# Reading side-chain swaps in a nanobody

The target is a DUF1883 domain-containing protein from Enterobacter bugandensis.

Target sequence: MDNVVAEKLFLKENDGVRVNSNDRCAIFLLNDFELNSFISALKRGMLTPVYQSTPVEVFSPSSEIWNVVICFQGAARKIRFNMERIESLD

Starting nanobody, numbered sequentially along its chain: QVQLVESGGGLVQAGGSLRLSCAASRSVFIILTMGWYRQAPGKQRELVADITSDGSTNYADSVKGRFTIARDNAKNTAYLQMNSLKPEDTAVYYCNAILERDSLALLWGQGTQVTVSS

The two are predicted to dock like this:
Amino acid sequence: MDNVVAEKLFLKENDGVRVNSNDRCAIFLLNDFELNSFISALKRGMLTPVYQSTPVEVFSPSSEIWNVVICFQGAARKIRFNMERIESLD
Amino acid sequence: QVQLVESGGGLVQAGGSLRLSCAASRSVFIILTMGWYRQAPGKQRELVADITSDGSTNYADSVKGRFTIARDNAKNTAYLQMNSLKPEDTAVYYCNAILERDSLALLWGQGTQVTVSS
Repeated sequence: MDNVVAEKLFLKENDGVRVNSNDRCAIFLLNDFELNSFISALKRGMLTPVYQSTPVEVFSPSSEIWNVVICFQGAARKIRFNMERIESLD
Repeated sequence: QVQLVESGGGLVQAGGSLRLSCAASRSVFIILTMGWYRQAPGKQRELVADITSDGSTNYADSVKGRFTIARDNAKNTAYLQMNSLKPEDTAVYYCNAILERDSLALLWGQGTQVTVSS
């Protein structure tokens, strides 16, 4: 199993995503333009996320469709996670 | 597009100088720290110098007074001026960056060889 998952999601500026998991992770909001280069760099070992214990939260800098890319450390035998939207009151 | 490209390595006589450059591709990531590590055959990779976006620098003791790191934020480029080179400085020099957008990530270049002859 690849330790990287991606999901497309529209996020308003300042809305966020929270990930809960049994594994440490890092989350990145990437547009389609950025996604392939990012994934390639991860697979080639040139880019290494800094993994954190969940919950991990990220917030959108602008209103658009994002690829929500979740990178897991891979320490858990079977990775379980959920993703929750955080809505800004602004 | 997410990459670092090093240049400026090569062969130089002891006492000579080289200037390394490391250009980061443009991306949505904020580049917090840029710097160089080096690795000689059979040795662990070690920090040489780094520089934050606000210009704060850090140097390994072995290069203080001889090497100077600088950064051009508009070009997303860091420079390492290497003076008074010694054979002990012979290594592959790797550019590194700490990227921030949401989570943090470490980005590495492919490395450039510096060889200092006696």

All structures and outcomes here are computed rather than measured, with each swap's effect inferred from how favorable its predicted interface looks.

## L104T/A105D

In the binder's CDR3 loop, L104 touches target V50 and shares a backbone hydrogen bond with it, while A105 rests against target F28 and L47. Does L104T/A105D make the nanobody bind better?

Result: No, predicted binding is far worse, and no reliable pose emerges. A charged aspartate beside hydrophobic residues is a plausible cause, though the threonine may contribute. The starting design remains the current lead.

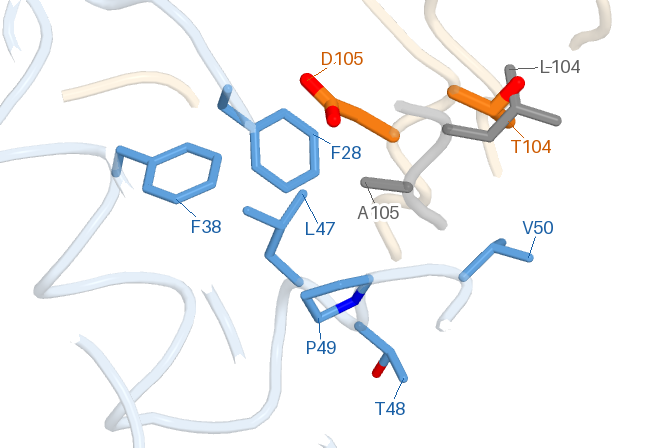
L104T/A105D laid onto the earlier design's pose near target F28, L47 and V50, with old side chains gray, new ones orange and target residues blue. Only one of the repeated predictions is pictured each time, with dashes for its possible hydrogen bonds; some don't hold up in repeat predictions, and the text doesn't count them.

## V28N/S103T/A105F

Binder V28, in CDR1, touches target helix residue E34. Binder S103 lies against target A26 and F28 and hydrogen-bonds to the I27 backbone, and binder A105 meets target F28 and L47. Is this combination neutral?

Result: No, it is predicted to be very detrimental. Without a dependable model of the complex, the loss cannot be traced to one swap.

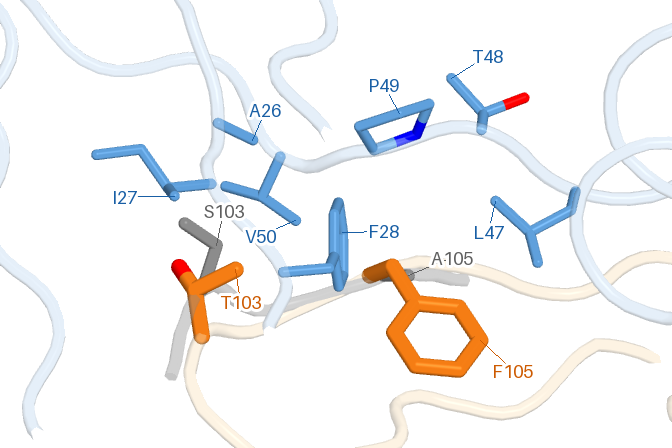
S103T and A105F with target A26, I27, F28 and L47.

## R101F/S103N

Binder R101 hydrogen-bonds to the target's L29 backbone and leans on its W66, while binder S103 bonds to target I27. Would you expect R101F/S103N to help engagement?

Result: No, it should hinder engagement severely, and the binder's placement becomes uncertain. Phenylalanine lacks arginine's charge and hydrogen-bonding groups, which may matter, but the variant does not separate the swaps.

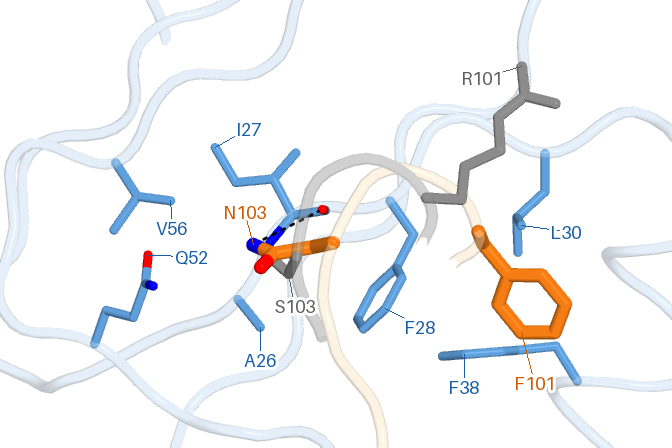
R101F and S103N with target A26, I27, F28 and L30.

## S103V/L106N

Binder S103 and L106 each make backbone hydrogen bonds to a target strand, at I27 and T48 respectively. Does S103V/L106N strengthen or weaken the complex?

Result: It greatly weakens the predicted complex, leaving no convincing pose. Valine removes serine's hydroxyl and adds a branch beside the backbone, which could disturb the pairing, although L106N may share the blame.

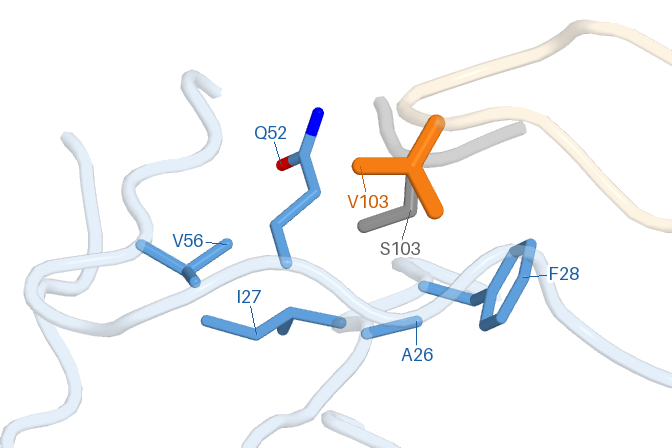
S103V with target A26, I27 and F28.

## V28Y

Binder V28 places a small, branched side chain against target E34. Does a tyrosine here improve binding?

Result: No, computed binding falls sharply, and the docking is no longer trustworthy. This swap acts alone, so the inference is more direct: a broad, rigid ring may fit poorly beside the helix, or may reshape CDR1.

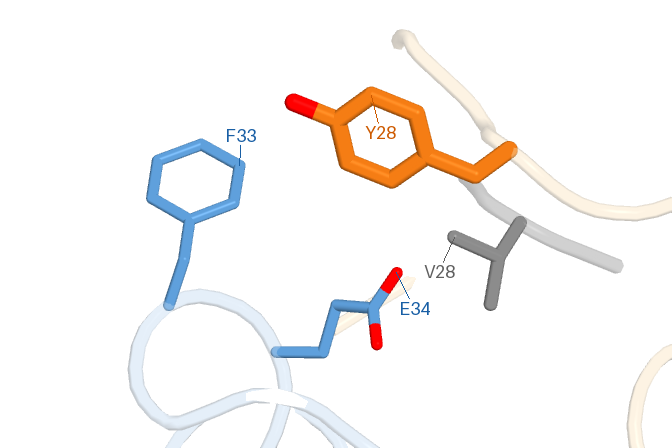
V28Y laid onto the earlier design's pose beside target F33 and E34.

## F29Y/D102L/L104F

Binder F29, in CDR1, nestles against target F28, L30 and F38. Binder D102 contacts target F28, L29 and V58 and hydrogen-bonds to the L29 backbone, while binder L104 touches target V50. Is changing all three neutral?

Result: No, the prediction is much poorer, with no credible arrangement of the chains. A hydroxyl in a hydrophobic patch, a lost polar group or extra bulk could each be responsible.

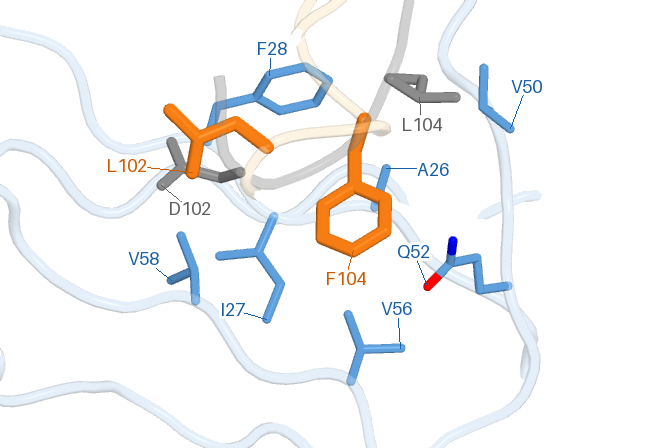
D102L and L104F with target F28, V50 and V58.

## F29V

The ring of binder F29 spans target F28, L30 and F38. Would you expect the smaller valine to help the nanobody engage?

Result: No, engagement should suffer greatly, and no reliable pose is found. Valine is still hydrophobic, so oiliness alone seems insufficient. The patch probably needs the reach and flat face of the phenyl ring.

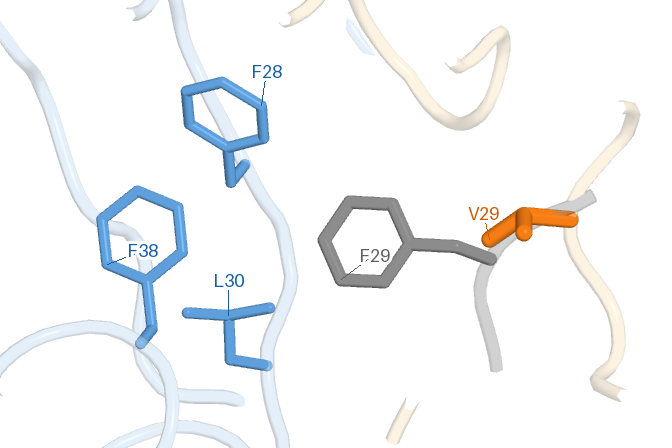
F29V with target F28, L30 and F38.

## V28H/S103V

Binder V28 touches target E34, and binder S103 is hydrogen-bonded to target I27. Does V28H/S103V strengthen or weaken the complex?

Result: It is predicted to weaken it badly, with the binding mode unresolved. A ring at 28 and a valine at 103 have both appeared in poor variants already, so either could be at fault.

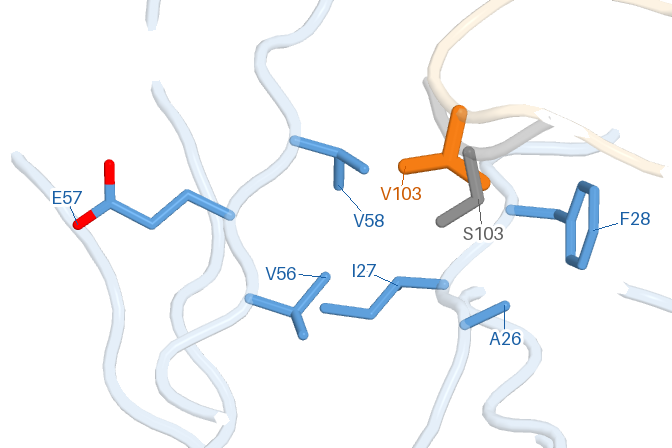
S103V with target A26, I27, F28 and E57.

## A105F/L106Y

Binder A105 offers only a methyl group to target F28 and L47, and binder L106 holds target T48 through its backbone. Do two aromatic side chains make for better binding?

Result: Yes, predicted binding goes up, and this variant becomes the current lead. Binder F105 meets the same partners, presumably covering them more fully, while Y106 keeps the backbone bond and adds packing against target T48 and V50. Either may drive the gain, which comes despite looser CDR1 contact with target E34 and F38.

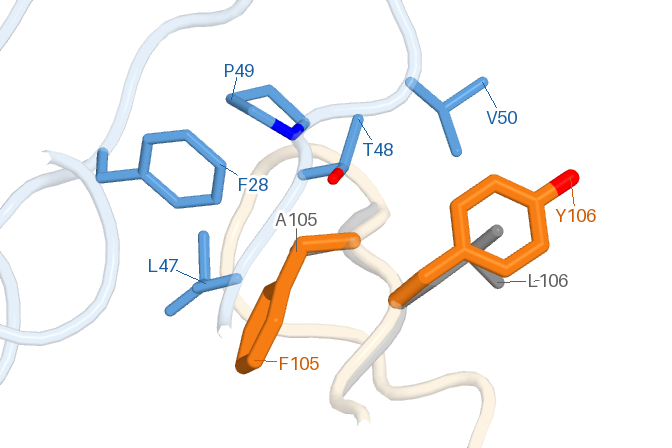
A105F and L106Y with target F28, L47, T48 and V50.

## V28R/R101Q/D102E

In the current lead, binder V28 only grazes target E34, while binder R101 forms a salt bridge with it. Binder R101 and D102 both bond to the target's L29 backbone. Is V28R/R101Q/D102E neutral?

Result: Yes, it is about neutral in the prediction, and is not carried forward. Binder R28 takes over the salt bridge and reaches target L29 and W66. Binder Q101 keeps its bond to L29, but E102 does not, and S103 loses its backbone pairing with target I27. Gains and losses may cancel.

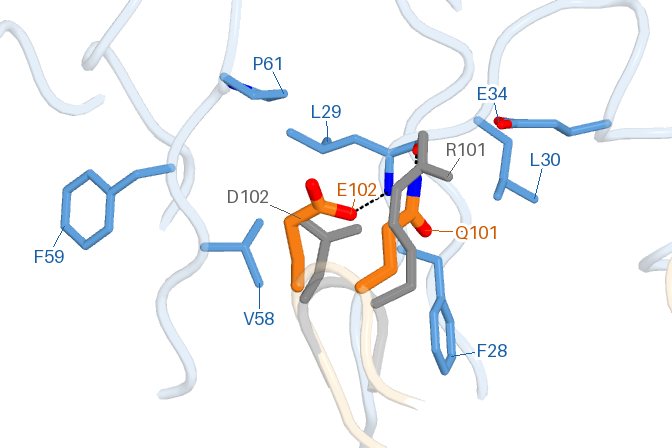
R101Q and D102E with target L29, E34 and V58.

## V28T/L104A/Y106L

Binder V28 brushes target E34, binder L104 touches target V50, and binder Y106 lies against target T48 and V50. Would you expect V28T/L104A/Y106L to help?

Result: Yes, it should help, and it becomes the current lead. Binder T28 still only grazes E34, A104 retains the packing and backbone bond at V50, and L106 keeps just the backbone bond to T48. Binder S103 now also packs against target I27. These contacts do not clearly explain the gain, but they suggest that large side chains at 104 and 106 are dispensable.

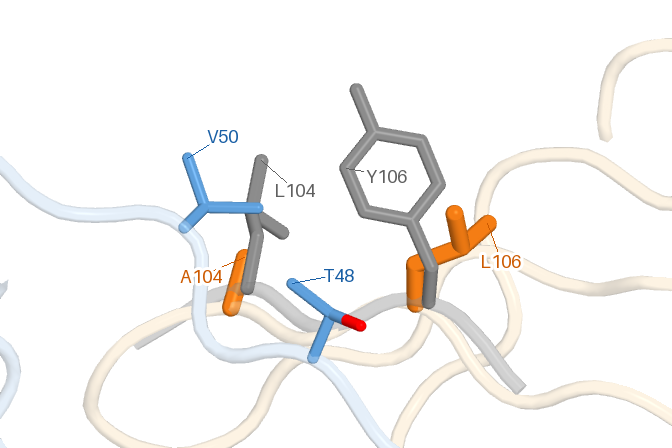
L104A and Y106L with target T48 and V50.

## D102S/L107K

Binder D102 sits against target F28, L29 and V58, bonding to the L29 backbone, and binder L107 touches target L47. Does D102S/L107K strengthen or weaken the complex?

Result: It weakens the modelled complex drastically, and no dependable pose remains. Serine may be too short to replace aspartate, or lysine may spoil a leucine-to-leucine contact.

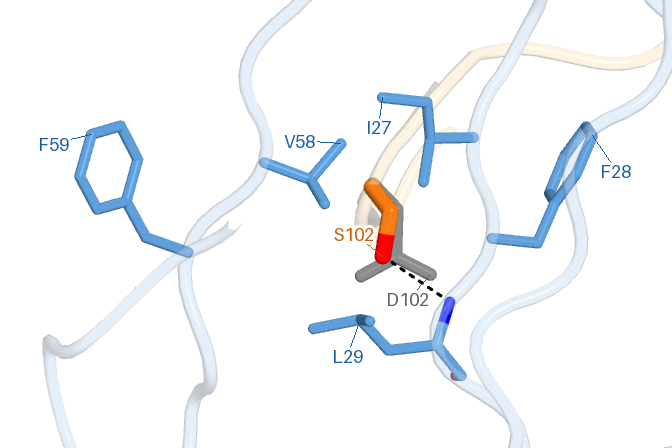
D102S with target F28, L29 and V58.

## S103N

Binder S103 now packs against target A26, I27 and F28 and hydrogen-bonds to the I27 backbone. Does S103N, by itself, improve binding?

Result: Yes, predicted binding rises, making this the current lead. Binder N103 gives up the backbone-to-backbone bond but bonds to the backbones of both target I27 and E57, so its amide probably bridges the two strands. Binder V2 and T28 gain contacts with the target helix, while R101 loses its salt bridge and D102 its bond to target L29. The earlier loss with R101F/S103N may therefore reflect R101F or the different surrounding sequence.

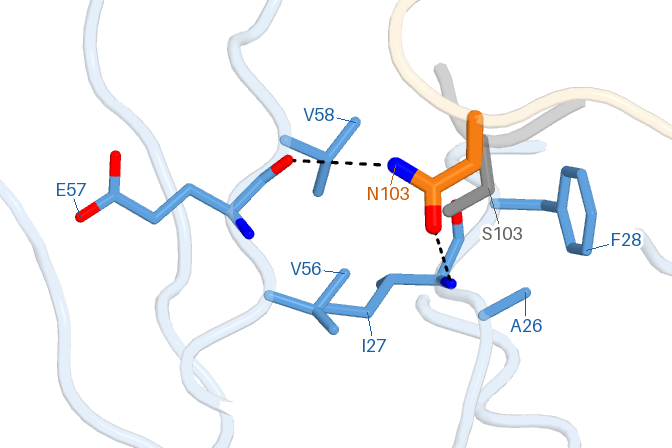
S103N with target A26, I27, F28 and E57.

## F105W

Binder F105 now touches target F28, F38 and L47. Is enlarging it to tryptophan a neutral change?

Result: No, it is predicted to be highly detrimental, and the pose becomes unreliable. A site that accepts alanine and phenylalanine probably lacks room for the wider indole ring.

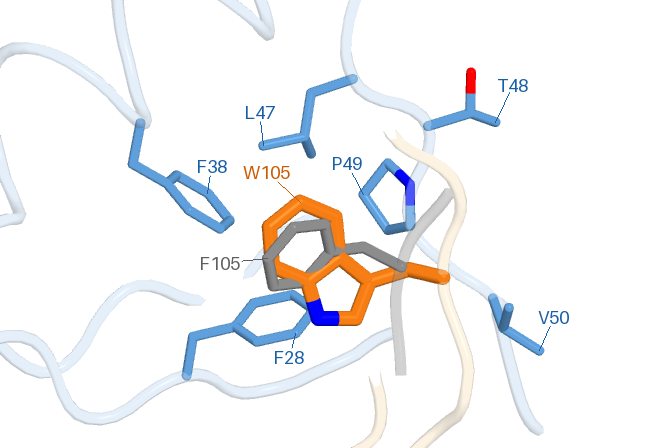
F105W laid onto the earlier design's pose among target F28, F38 and L47.

## S27D/N103H/L106I

Binder S27, in CDR1, touches target E34. Binder N103 links target I27 and E57, and binder L106 pairs with the target's T48 backbone. Would you expect these swaps to help engagement?

Result: No, they should hinder it considerably. Binder D27 makes no consistent contact, perhaps repelled by E34, and H103 keeps the I27 bond but loses the one to E57. Binder I106 preserves its pairing. Binder V2 and T28 lose their recent helix contacts, and although R101 regains its salt bridge, that apparently cannot compensate.

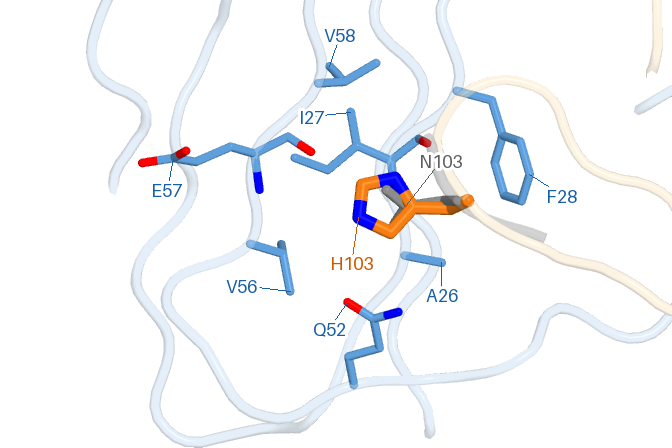
N103H with target A26, I27, F28 and E57.

## N103V

Binder N103 packs against target A26, I27 and F28 while bonding to I27 and E57. Does a valine strengthen or weaken the complex?

Result: It weakens the predicted complex severely, with no convincing placement. Valine is now tested in isolation, and its side chain cannot hydrogen-bond. Its branching may also matter, since the earlier threonine variant fared poorly too.

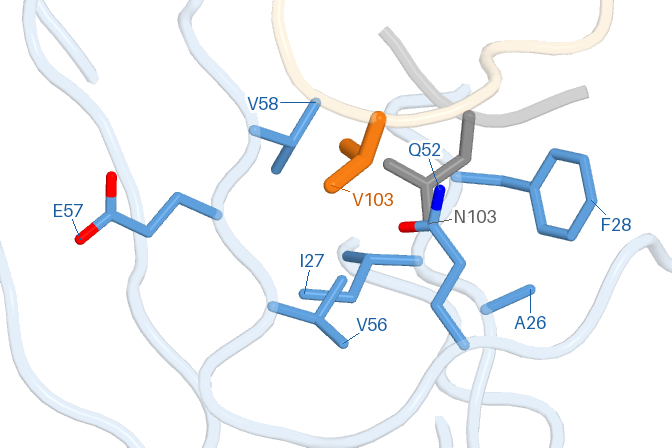
N103V with target I27, F28 and E57.

## A104S/F105W

Binder A104 touches and pairs with target V50, and binder F105 lies among target F28, F38 and L47. Does A104S/F105W give better binding?

Result: No, expected binding is far worse, and the docking is uncertain. F105W does this much damage alone, so the variant says little about serine beyond its failure to rescue the tryptophan.

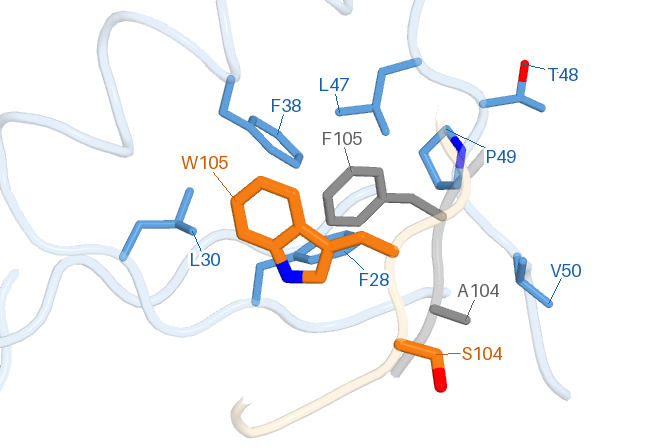
A104S and F105W with target F28, F38, L47 and V50.

## N103K/A104G

Binder N103 bonds to target I27 and E57, and binder A104 rests on target V50. Is N103K/A104G neutral?

Result: No, it is strongly detrimental in the prediction, and no credible pose appears. Lysine may be too long to bridge the strands, while glycine removes the methyl group and could make the loop too flexible.

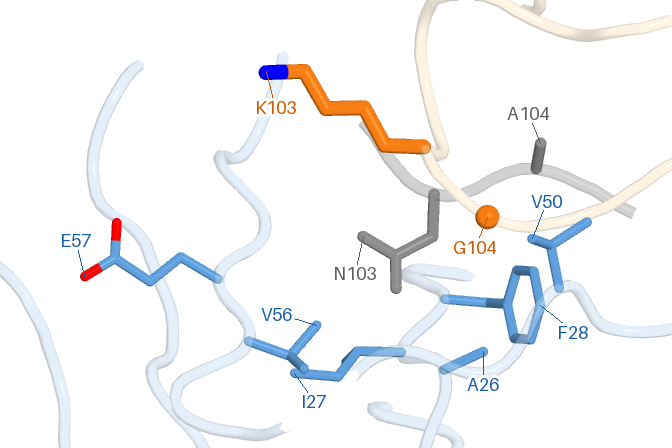
N103K and A104G with target I27, V50 and E57.

## What this target wants from a binder

The best design carries V28T/S103N/L104A/A105F. Its modelled interface is confident and ranks far above that of the start.

Final sequence: QVQLVESGGGLVQAGGSLRLSCAASRSTFIILTMGWYRQAPGKQRELVADITSDGSTNYADSVKGRFTIARDNAKNTAYLQMNSLKPEDTAVYYCNAILERDNAFLLWGQGTQVTVSS

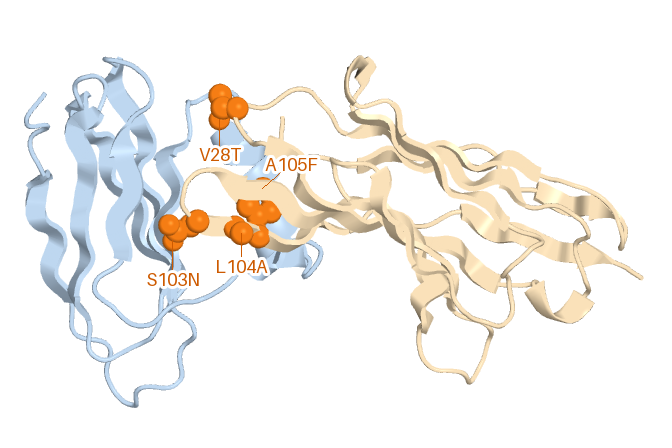
The whole final complex, with the target pale blue, the binder pale orange and side chains that differ from the start as orange spheres.

The predictions favor phenylalanine at binder positions 29 and 105, covering the hydrophobic patch formed by target F28, L30, F38 and L47. Shrinking 29 to valine or enlarging 105 to tryptophan is enough to lose the predicted pose.

At binder 103 they favor a compact hydrogen-bonding side chain, with asparagine the best tried, reaching the backbones of target I27 and E57. Valine is disfavored on its own, while threonine, histidine and lysine appear only in poor combinations.

Binder 104, 106 and framework W108 form backbone bonds with target V50, T48 and M46. Alanine suffices at 104 and leucine at 106, with binder L107 supplying hydrophobic contact to target L47. Polar residues at 101 and 102 suit the exposed backbone around target L29 and F59.

Beside target E34, the best design uses binder S27 and a hydrogen-bonding T28, and needs no salt bridge. The predictions argue against tyrosine at 28 and, less firmly because other swaps came along, against a negative charge at 27 or charges at 105 and 107.